# Side-chain swaps in a minibinder against an archease domain-containing protein

The surface that this 84-residue minibinder covers on its target, an archease domain-containing protein from the Parcubacteria group, has two parts. One is a helix and the loop leading into it, which present aliphatic side chains beside an aspartate. The other is a strand running into a loop that carries a phenylalanine, a histidine and further acidic residues.

Target sequence: MNRFEILEHTGDVKIRVCGRTQEELFQNAMEGMFHILNPEPNSPAGGKNLKKRTIKIQALDINALLVDFLNEVNYLRQVHGETYGKVYFQQFSDTALEVELEGDEVREFGEDIKAATFHDLDIHQNKKGEWETDIVFDV

Starting binder sequence: MDYREYLEKFVERLSKSEREELLRQVEKIAEIEDEKEQIKKFIEMLEKGNSAKARYLLRLIEEFKLEEPEKFREFLKFFFSLLQ

A model of the two together, with the target as the first chain:
């Protein structure tokens, strides 16, 4: 499987995400979310002023951690008008993360996301040993 | 962090259909008069579901020891109020 794929759902958007590690799963989930949002950059390619944002989260399990991560990213991109292409993990466990997001200004988003939800969420290792889950976004 | 904050965030992250389904289930369980049976049925519902949200709620109950009857009753009332 590619890093993510879009699965059609009436009224919602569903993606399937995988990664060789849980950190890669989180990175690829964020990339899938921005694919849905369809950002239009504010500047020509090669912008100078990279935007950096820090997220620190504690959750009771890895599924809640992913949902909270995606919703915090969604919040930050919306209030700052930004897209993020890279996640740098400073700390990561099943119940906590501290990351730096790196990205750019966005002129507008082609779509909106209200929230990442718990629907069909189940982070697990598939038969290839890759980490995998579906994610349903409320749009 | 108090369990209430975790539960508030959990409910905020439910889809509309999930929220409506849980509301129905919690309403039905809240009608059970016997405290031991009420707790048992709630846990059985979560175990039967075997979903990320069911496992999260089971973890929350365990972490904050909400299986004690008085605590469970308060938890269920609060959860119900959030789902409405």
């Amino acid at each position: 499987m590619n890093r993510f794929e879009i699965l059609e759902h009436t009224g919602d958007v569903k993606i399937r995400v995988c990664g060789r590690t849980q950190e890669e799963l989180f990175q690829n989930a964020m990339e899938g979310m921005f694919h849905i949002l369809n950002p239009e950059p504010n500047s020509p390619a090669g912008g100078k002023n990279l935007k950096k944002r820090t997220i620190k989260i504690q959750a009771l399990d890895i599924n809640a951690l992913l949902v909270d991560f995606l919703n915090e990213v969604n919040y930050l991109r919306q209030v700052h008008g930004e897209t993020y292409g890279k996640v740098y993990f400073q700390q990561f466990s099943d119940t906590a993360l501290e990351v730096e997001l790196e990205g750019d200004e966005v002129r507008e988003f082609g779509e909106d996301i209200k929230a990442a939800t718990f629907h069909d969420l189940d982070i697990h290792q598939n038969k290839k040993g890759e980490w995998e889950t579906d994610i349903v976004f409320d749009v | 962090m108090d369990y209430r904050e975790y539960l508030e965030k959990f409910v905020e992250r439910l889809s509309k259909s999930e929220r409506e389904e849980l509301l129905r289930q919690v309403e039905k369980i809240a009608e059970i008069e016997d405290e031991k049976e009420q707790i048992k049925k709630f846990i059985e519902m979560l175990e039967k579901g075997n979903s990320a949200k069911a496992r999260y709620l089971l973890r929350l109950i365990e972490e904050f020891k909400l299986e004690e009857p008085e605590k469970f009753r308060e938890f269920l009332k609060f959860f119900f109020s959030l789902l409405q």

In the starting design, binder helix 1 lies against target L60, V67, D68, N71 and F118. The following loop and helix 2 meet target T117, F118 and H119, while helix 4 covers target L60, N63, A64, L121 and D122. All structures here are computed models, and every effect on binding is a prediction drawn from them, not a measurement.

## 1. R55Y and L60I

The swaps R55Y and L60I sharply lower this binder's predicted affinity. In the starting design, binder R55 on helix 4 forms a salt bridge with target D122, and binder L60 rests against target L60. The variant cannot be placed reliably on the target, so its contacts are unknown. Tyrosine removes the positive charge and isoleucine reshapes a hydrophobic contact, and either could be responsible. The starting design remains the running best.

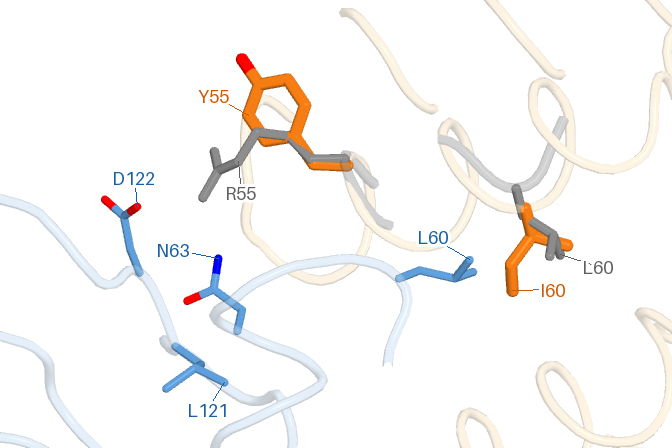
Binder swaps R55Y and L60I near target L60, N63, L121 and D122, with old side chains in gray, new ones in orange and target residues in blue. Here and below, any dashes link polar atoms that lie close in one sampled model; the text counts only contacts that most of the models share.

## 2. A52D

With A52D, predicted binding weakens greatly. Binder A52, on helix 4, fits against target N63 and L121, and no dependable complex emerges once it is replaced. The site probably suits a small nonpolar group: a carboxylate needs more room, is costly to strip of water and may be repelled by nearby target D122. Alanine stays.

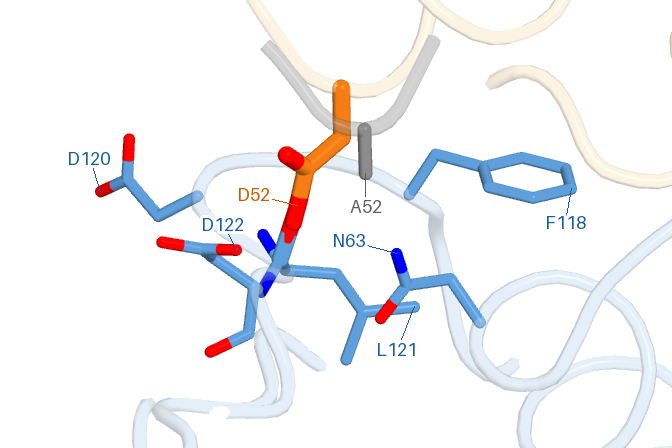
Binder swap A52D with target N63, L121 and D122.

## 3. R13H and S15A

The binder with R13H and S15A is predicted to outbind the running best. On helix 1, binder R13 lies against target V67, N71 and F118 and forms a salt bridge with target D68. H13 keeps that packing and the backbone hydrogen bond with target F118, and it meets target D68 through close contact and a hydrogen bond instead.

In the adjoining loop, binder A15 touches target T117 as serine does, and elsewhere binder Y6 gains contact with target A59. A compact ring may fit the target helix better, or a methyl may suit the threonine better, but the effects cannot be separated. Both swaps are carried forward.

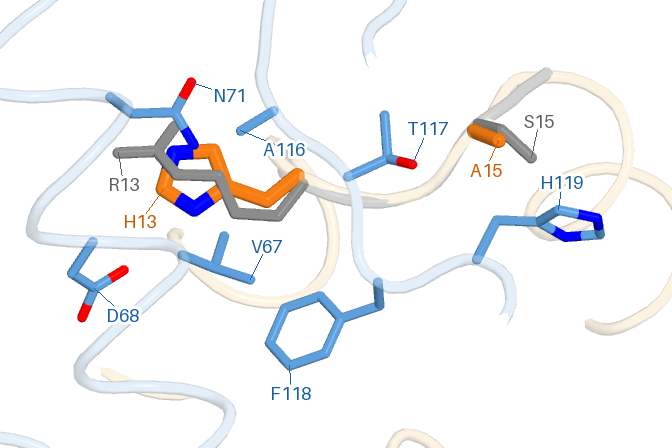
Binder swaps R13H and S15A with target V67, D68, N71, T117 and F118.

## 4. G49D and K53Q

With G49D and K53Q, the modelled binder appears to bind the target more tightly. Binder position 49, on helix 3, has no lasting target contact before or after, and position 53, on helix 4, only grazes target F118 in either form. Elsewhere, binder H13 gains a hydrogen bond to target N71, and binder E18 loses one to the backbone of target H119. These contacts do not clearly explain the gain. Both swaps join the running best.

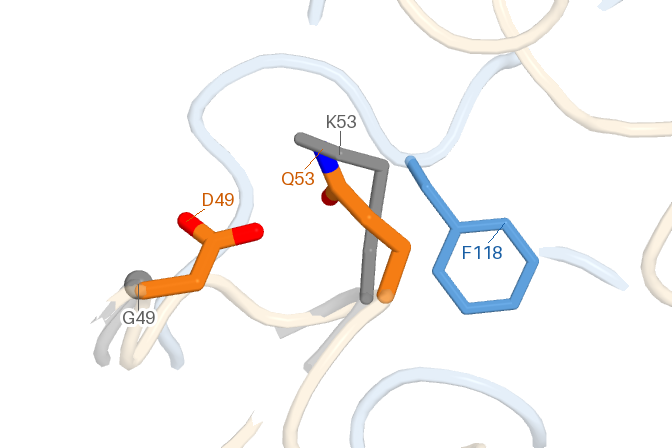
Binder swaps G49D and K53Q with target F118.

## 5. A15L, E18K and L60Q

Together, A15L, E18K and L60Q cause a large drop in predicted affinity. In the running best, binder A15 touches target T117, binder E18 on helix 2 hydrogen-bonds to target H119, and binder L60 meets target L60. The variant has no trustworthy placement. Crowding in the loop, charge reversal beside the histidine and a polar amide against leucine are all plausible causes. None of the swaps is kept.

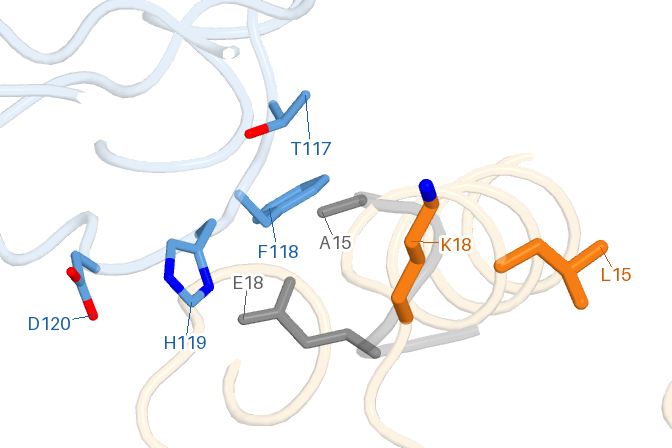
Binder swaps A15L and E18K, laid onto the earlier design's pose, with target T117, F118, H119 and D120.

## 6. F10Q and L60H

With F10Q and L60H, binding is expected to weaken severely. Binder F10, on helix 1, normally lies against target F118, and binder L60 against target L60. Both swaps put polar groups opposite hydrophobic side chains, which probably reduces the benefit of burying them, although the variant's position is too uncertain to confirm this. The running best stands.

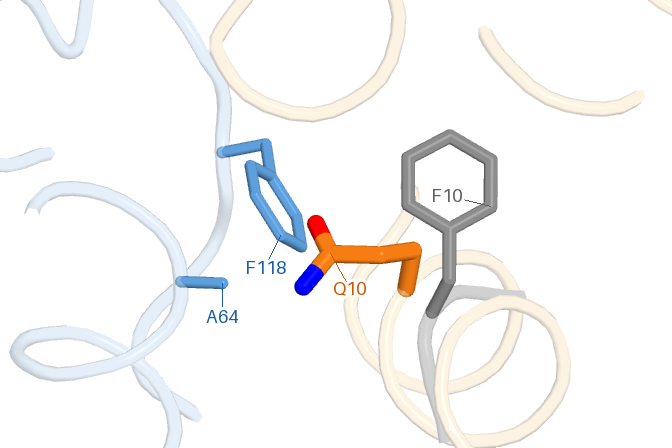
Binder swap F10Q, laid onto the earlier design's pose, with target A64 and F118.

## 7. L14S and L60V

The binder with L14S and L60V is predicted to fall far short of the running best. Binder L14, in the loop, has no persistent target contact, and serine there only brushes target T117. Binder V60 still reaches target L60, but that residue loses its backbone hydrogen bond from binder R59 and its contact with binder F64. Binder H13 also loses its hydrogen bond to target N71, while binder Q53 settles against target F118.

The shorter valine may shift helix 4, or serine may deprive the loop of hydrophobic support. Neither swap is retained.

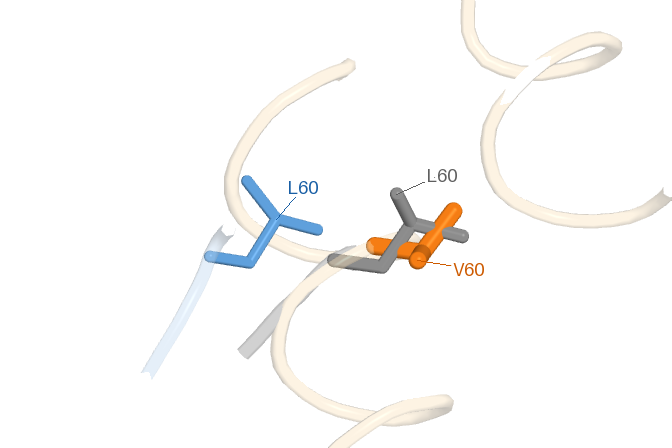
Binder swap L60V with target L60.

## 8. A15S and E47K

With A15S and E47K, the binder appears in the model to hold the target less tightly. Binder position 15 touches target T117 either way, and position 47, on helix 3, makes no stable target contact. Binder E18 regains its hydrogen bond to the backbone of target H119, while binder F64 parts from target L60. A preference for alanine in the loop would agree with variant 3, but the charge reversal could also contribute. Both swaps are dropped.

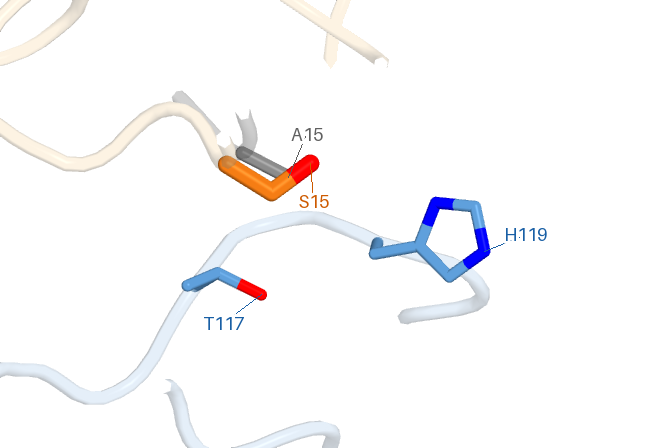
Binder swap A15S with target T117 and H119.

## 9. H13R and L60V

The pair H13R and L60V lowers computed affinity steeply. Binder R13 restores the salt bridge with target D68 but gives up histidine's packing against it and the hydrogen bond to target N71. Binder V60 still touches target L60, yet binder R59 and F64 lose their hold on that residue, and binder Q53 moves against target F118. The same helix 4 pattern appears in variant 7, which suggests that valine causes it, though its share of the loss is unknown. The running best is unchanged.

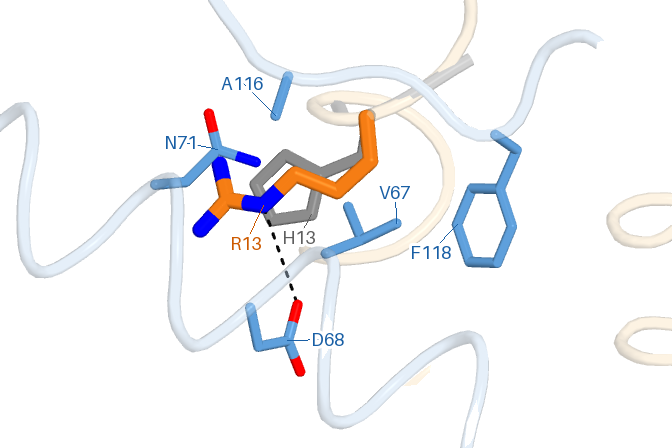
Binder swap H13R with target V67, D68, N71 and F118.

## 10. M1P

With M1P, predicted binding holds about steady. The binder's first residue makes no sustained target contact as methionine or proline, which probably explains the tolerance. Binder F64 loses contact with target L60 here too, so that contact alone seems to matter little. The swap is not carried forward.

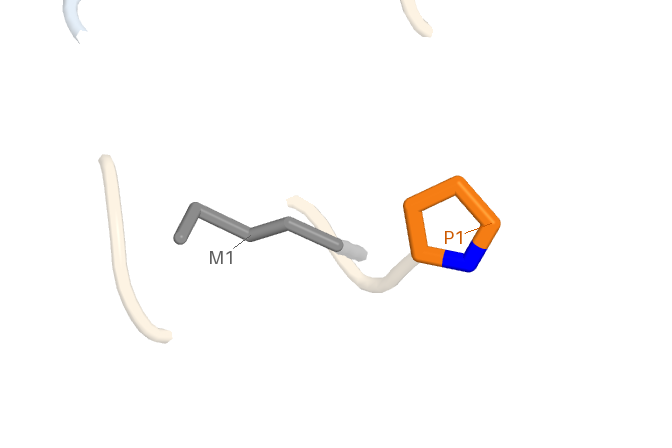
Binder swap M1P, with no target residue near enough to be drawn.

## 11. E18Q

The binder with E18Q is expected to outbind the running best. Binder E18 touches and hydrogen-bonds to target H119. Q18 lies against both target F118 and H119 and hydrogen-bonds to the backbone of the latter.

Glutamine has nearly the same shape as glutamate, but it is neutral and can donate as well as accept hydrogen bonds. Since glutamate also reaches this backbone in some designs, the gain may come from the lower cost of burying an uncharged group against the target loop. The variant becomes the running best.

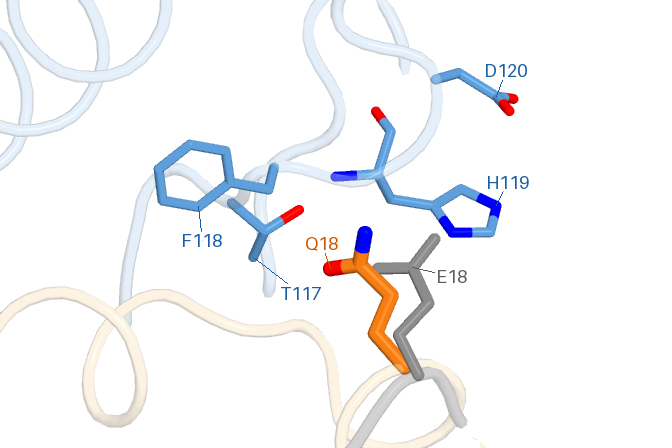
Binder swap E18Q with target T117, F118, H119 and D120.

## 12. R4K, Q25V and Y56F

With R4K, Q25V and Y56F, the modelled binder appears to grip the target more tightly. Binder positions 4 and 25, on helices 1 and 2, have no regular target contact in either design. On helix 4, binder F56 covers target L60 and A64 just as tyrosine does, while elsewhere binder H13 loses its hydrogen bond to target N71. Removing a hydroxyl may suit this nonpolar patch, but the other swaps could act through the binder's fold. All three are carried forward.

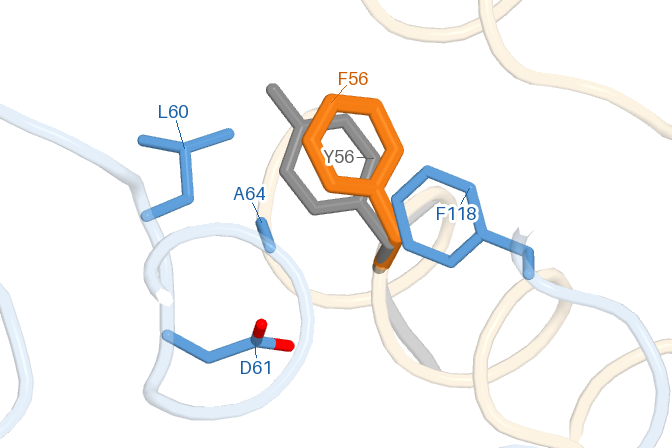
Binder swap Y56F with target L60, D61, A64 and F118.

## 13. Y6L, K9F and Q53L

Introducing Y6L, K9F and Q53L greatly lowers predicted affinity. On helix 1, binder L6 keeps tyrosine's contact with target L60 but misses target A59. Binder F9 lies against target V67, D68 and F118, at the expense of lysine's salt bridge with target D68. Binder position 53 loses its faint contact with target F118.

Binder H13 also loses its hydrogen bond to target D68, and binder A15 and Q18 stop packing against target T117 and F118, respectively. Covering an aspartate while removing its polar partners is a likely penalty, though no swap is isolated. All are discarded.

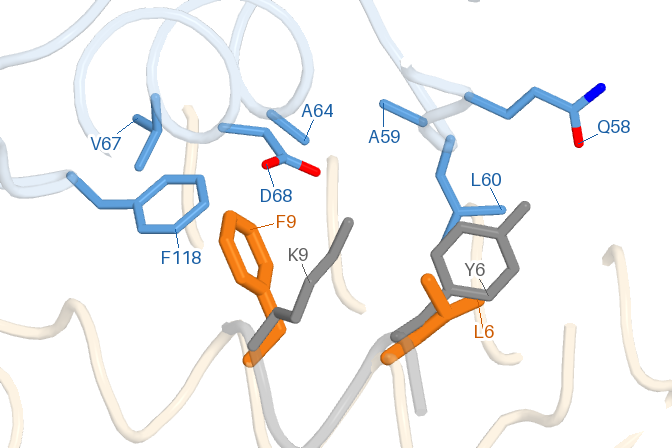
Binder swaps Y6L and K9F with target A59, L60, V67, D68 and F118.

## 14. L14F and F64M

With L14F and F64M, computed binding becomes much weaker. In the current running best, binder L14 rests against target F118, and binder F64, on helix 4, only skims target L60. The variant yields no reliable bound arrangement. A larger ring may crowd the loop, or either swap may disturb the binder's own packing. Neither is kept.

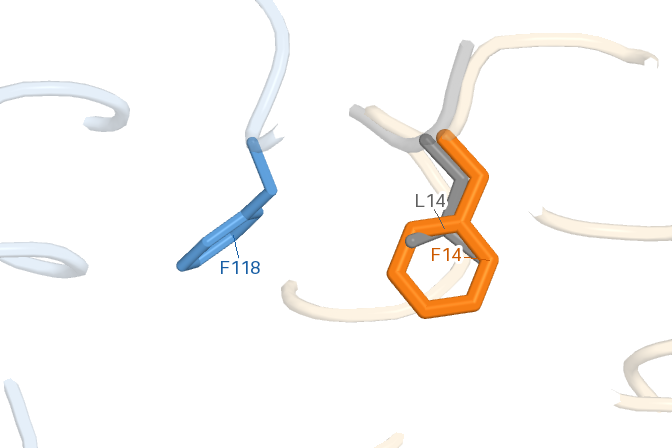
Binder swap L14F with target F118.

## 15. Y6A, F10Y and A52V

The binder with Y6A, F10Y and A52V is predicted to underperform the running best by a wide margin. Beforehand, binder Y6 covers target A59 and L60, binder F10 meets target F118, and binder A52 sits against target N63 and L121. Where the variant sits is unresolved. Alanine removes a ring, tyrosine adds a hydroxyl to a nonpolar contact, and valine adds bulk where aspartate also fares poorly, so any could contribute. The running best is retained.

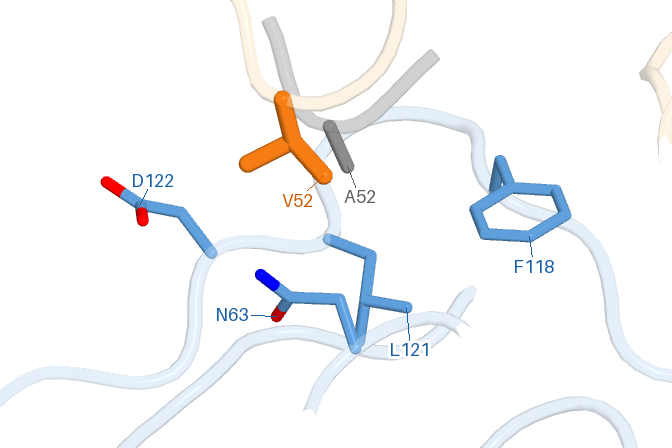
Binder swap A52V with target N63, F118, L121 and D122.

## 16. H13N and Q18E

With H13N and Q18E, the modelled binder appears to bind far less tightly. Binder N13 hydrogen-bonds to target D68 and N71 and keeps the contacts with target V67 and F118, but it lacks histidine's packing against the first two. Binder E18 hydrogen-bonds to target H119 but loses glutamine's packing and backbone hydrogen bond at target F118, which binder Q53 now leans on. Variant 11 suggests that glutamate accounts for some of the loss, and the missing ring may add to it. Neither swap is adopted.

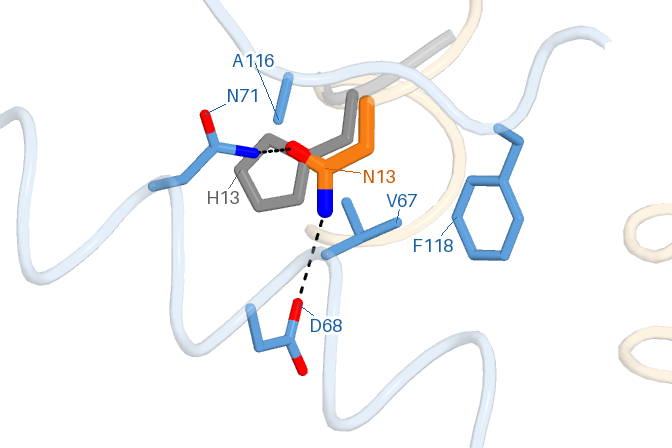
Binder swap H13N with target V67, D68, N71 and F118.

## The final design and what the target favors

The overall best is variant 12, which carries R4K, R13H, S15A, E18Q, Q25V, G49D, K53Q and Y56F. It is predicted to bind far better than the starting design, and its interface is modelled with confidence.

Final binder sequence: MDYKEYLEKFVEHLAKSQREELLRVVEKIAEIEDEKEQIKKFIEMLEKDNSAQARFLLRLIEEFKLEEPEKFREFLKFFFSLLQ

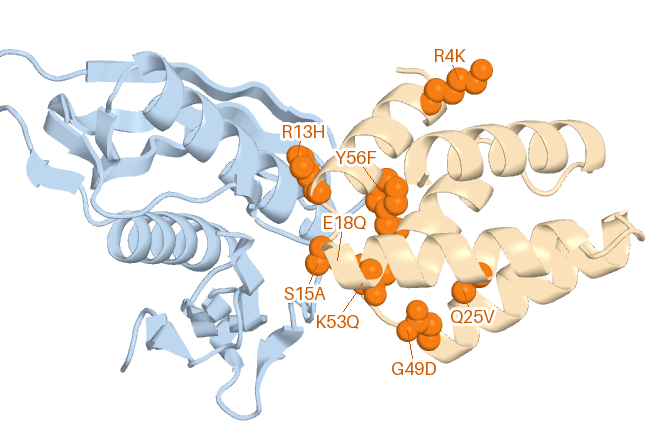
The whole final complex, with the target in pale blue, the binder in pale orange and side chains that differ from the start as orange spheres.

The predictions favor hydrophobic cover for target L60, supplied by binder Y6, F56 and L60 with R59 alongside, and for target F118, supplied by binder F10 and L14. They favor alanine at binder position 52, against target N63 and L121, and probably at position 15, against target T117 and H119. Among polar contacts, the favored designs keep binder K9 and R55 opposite target D68 and D122, a histidine at position 13 that both packs and hydrogen-bonds, and a neutral glutamine at position 18 against the backbone of target F118 and H119.

Single swaps support the predicted preferences for alanine over aspartate at binder position 52 and glutamine over glutamate at 18, while the rest is inferred from combinations. With that caution, the predictions argue against replacing binder L60, adding polarity at position 10, enlarging positions 14, 15 or 52, and leaving target D68 or D122 without a charged partner.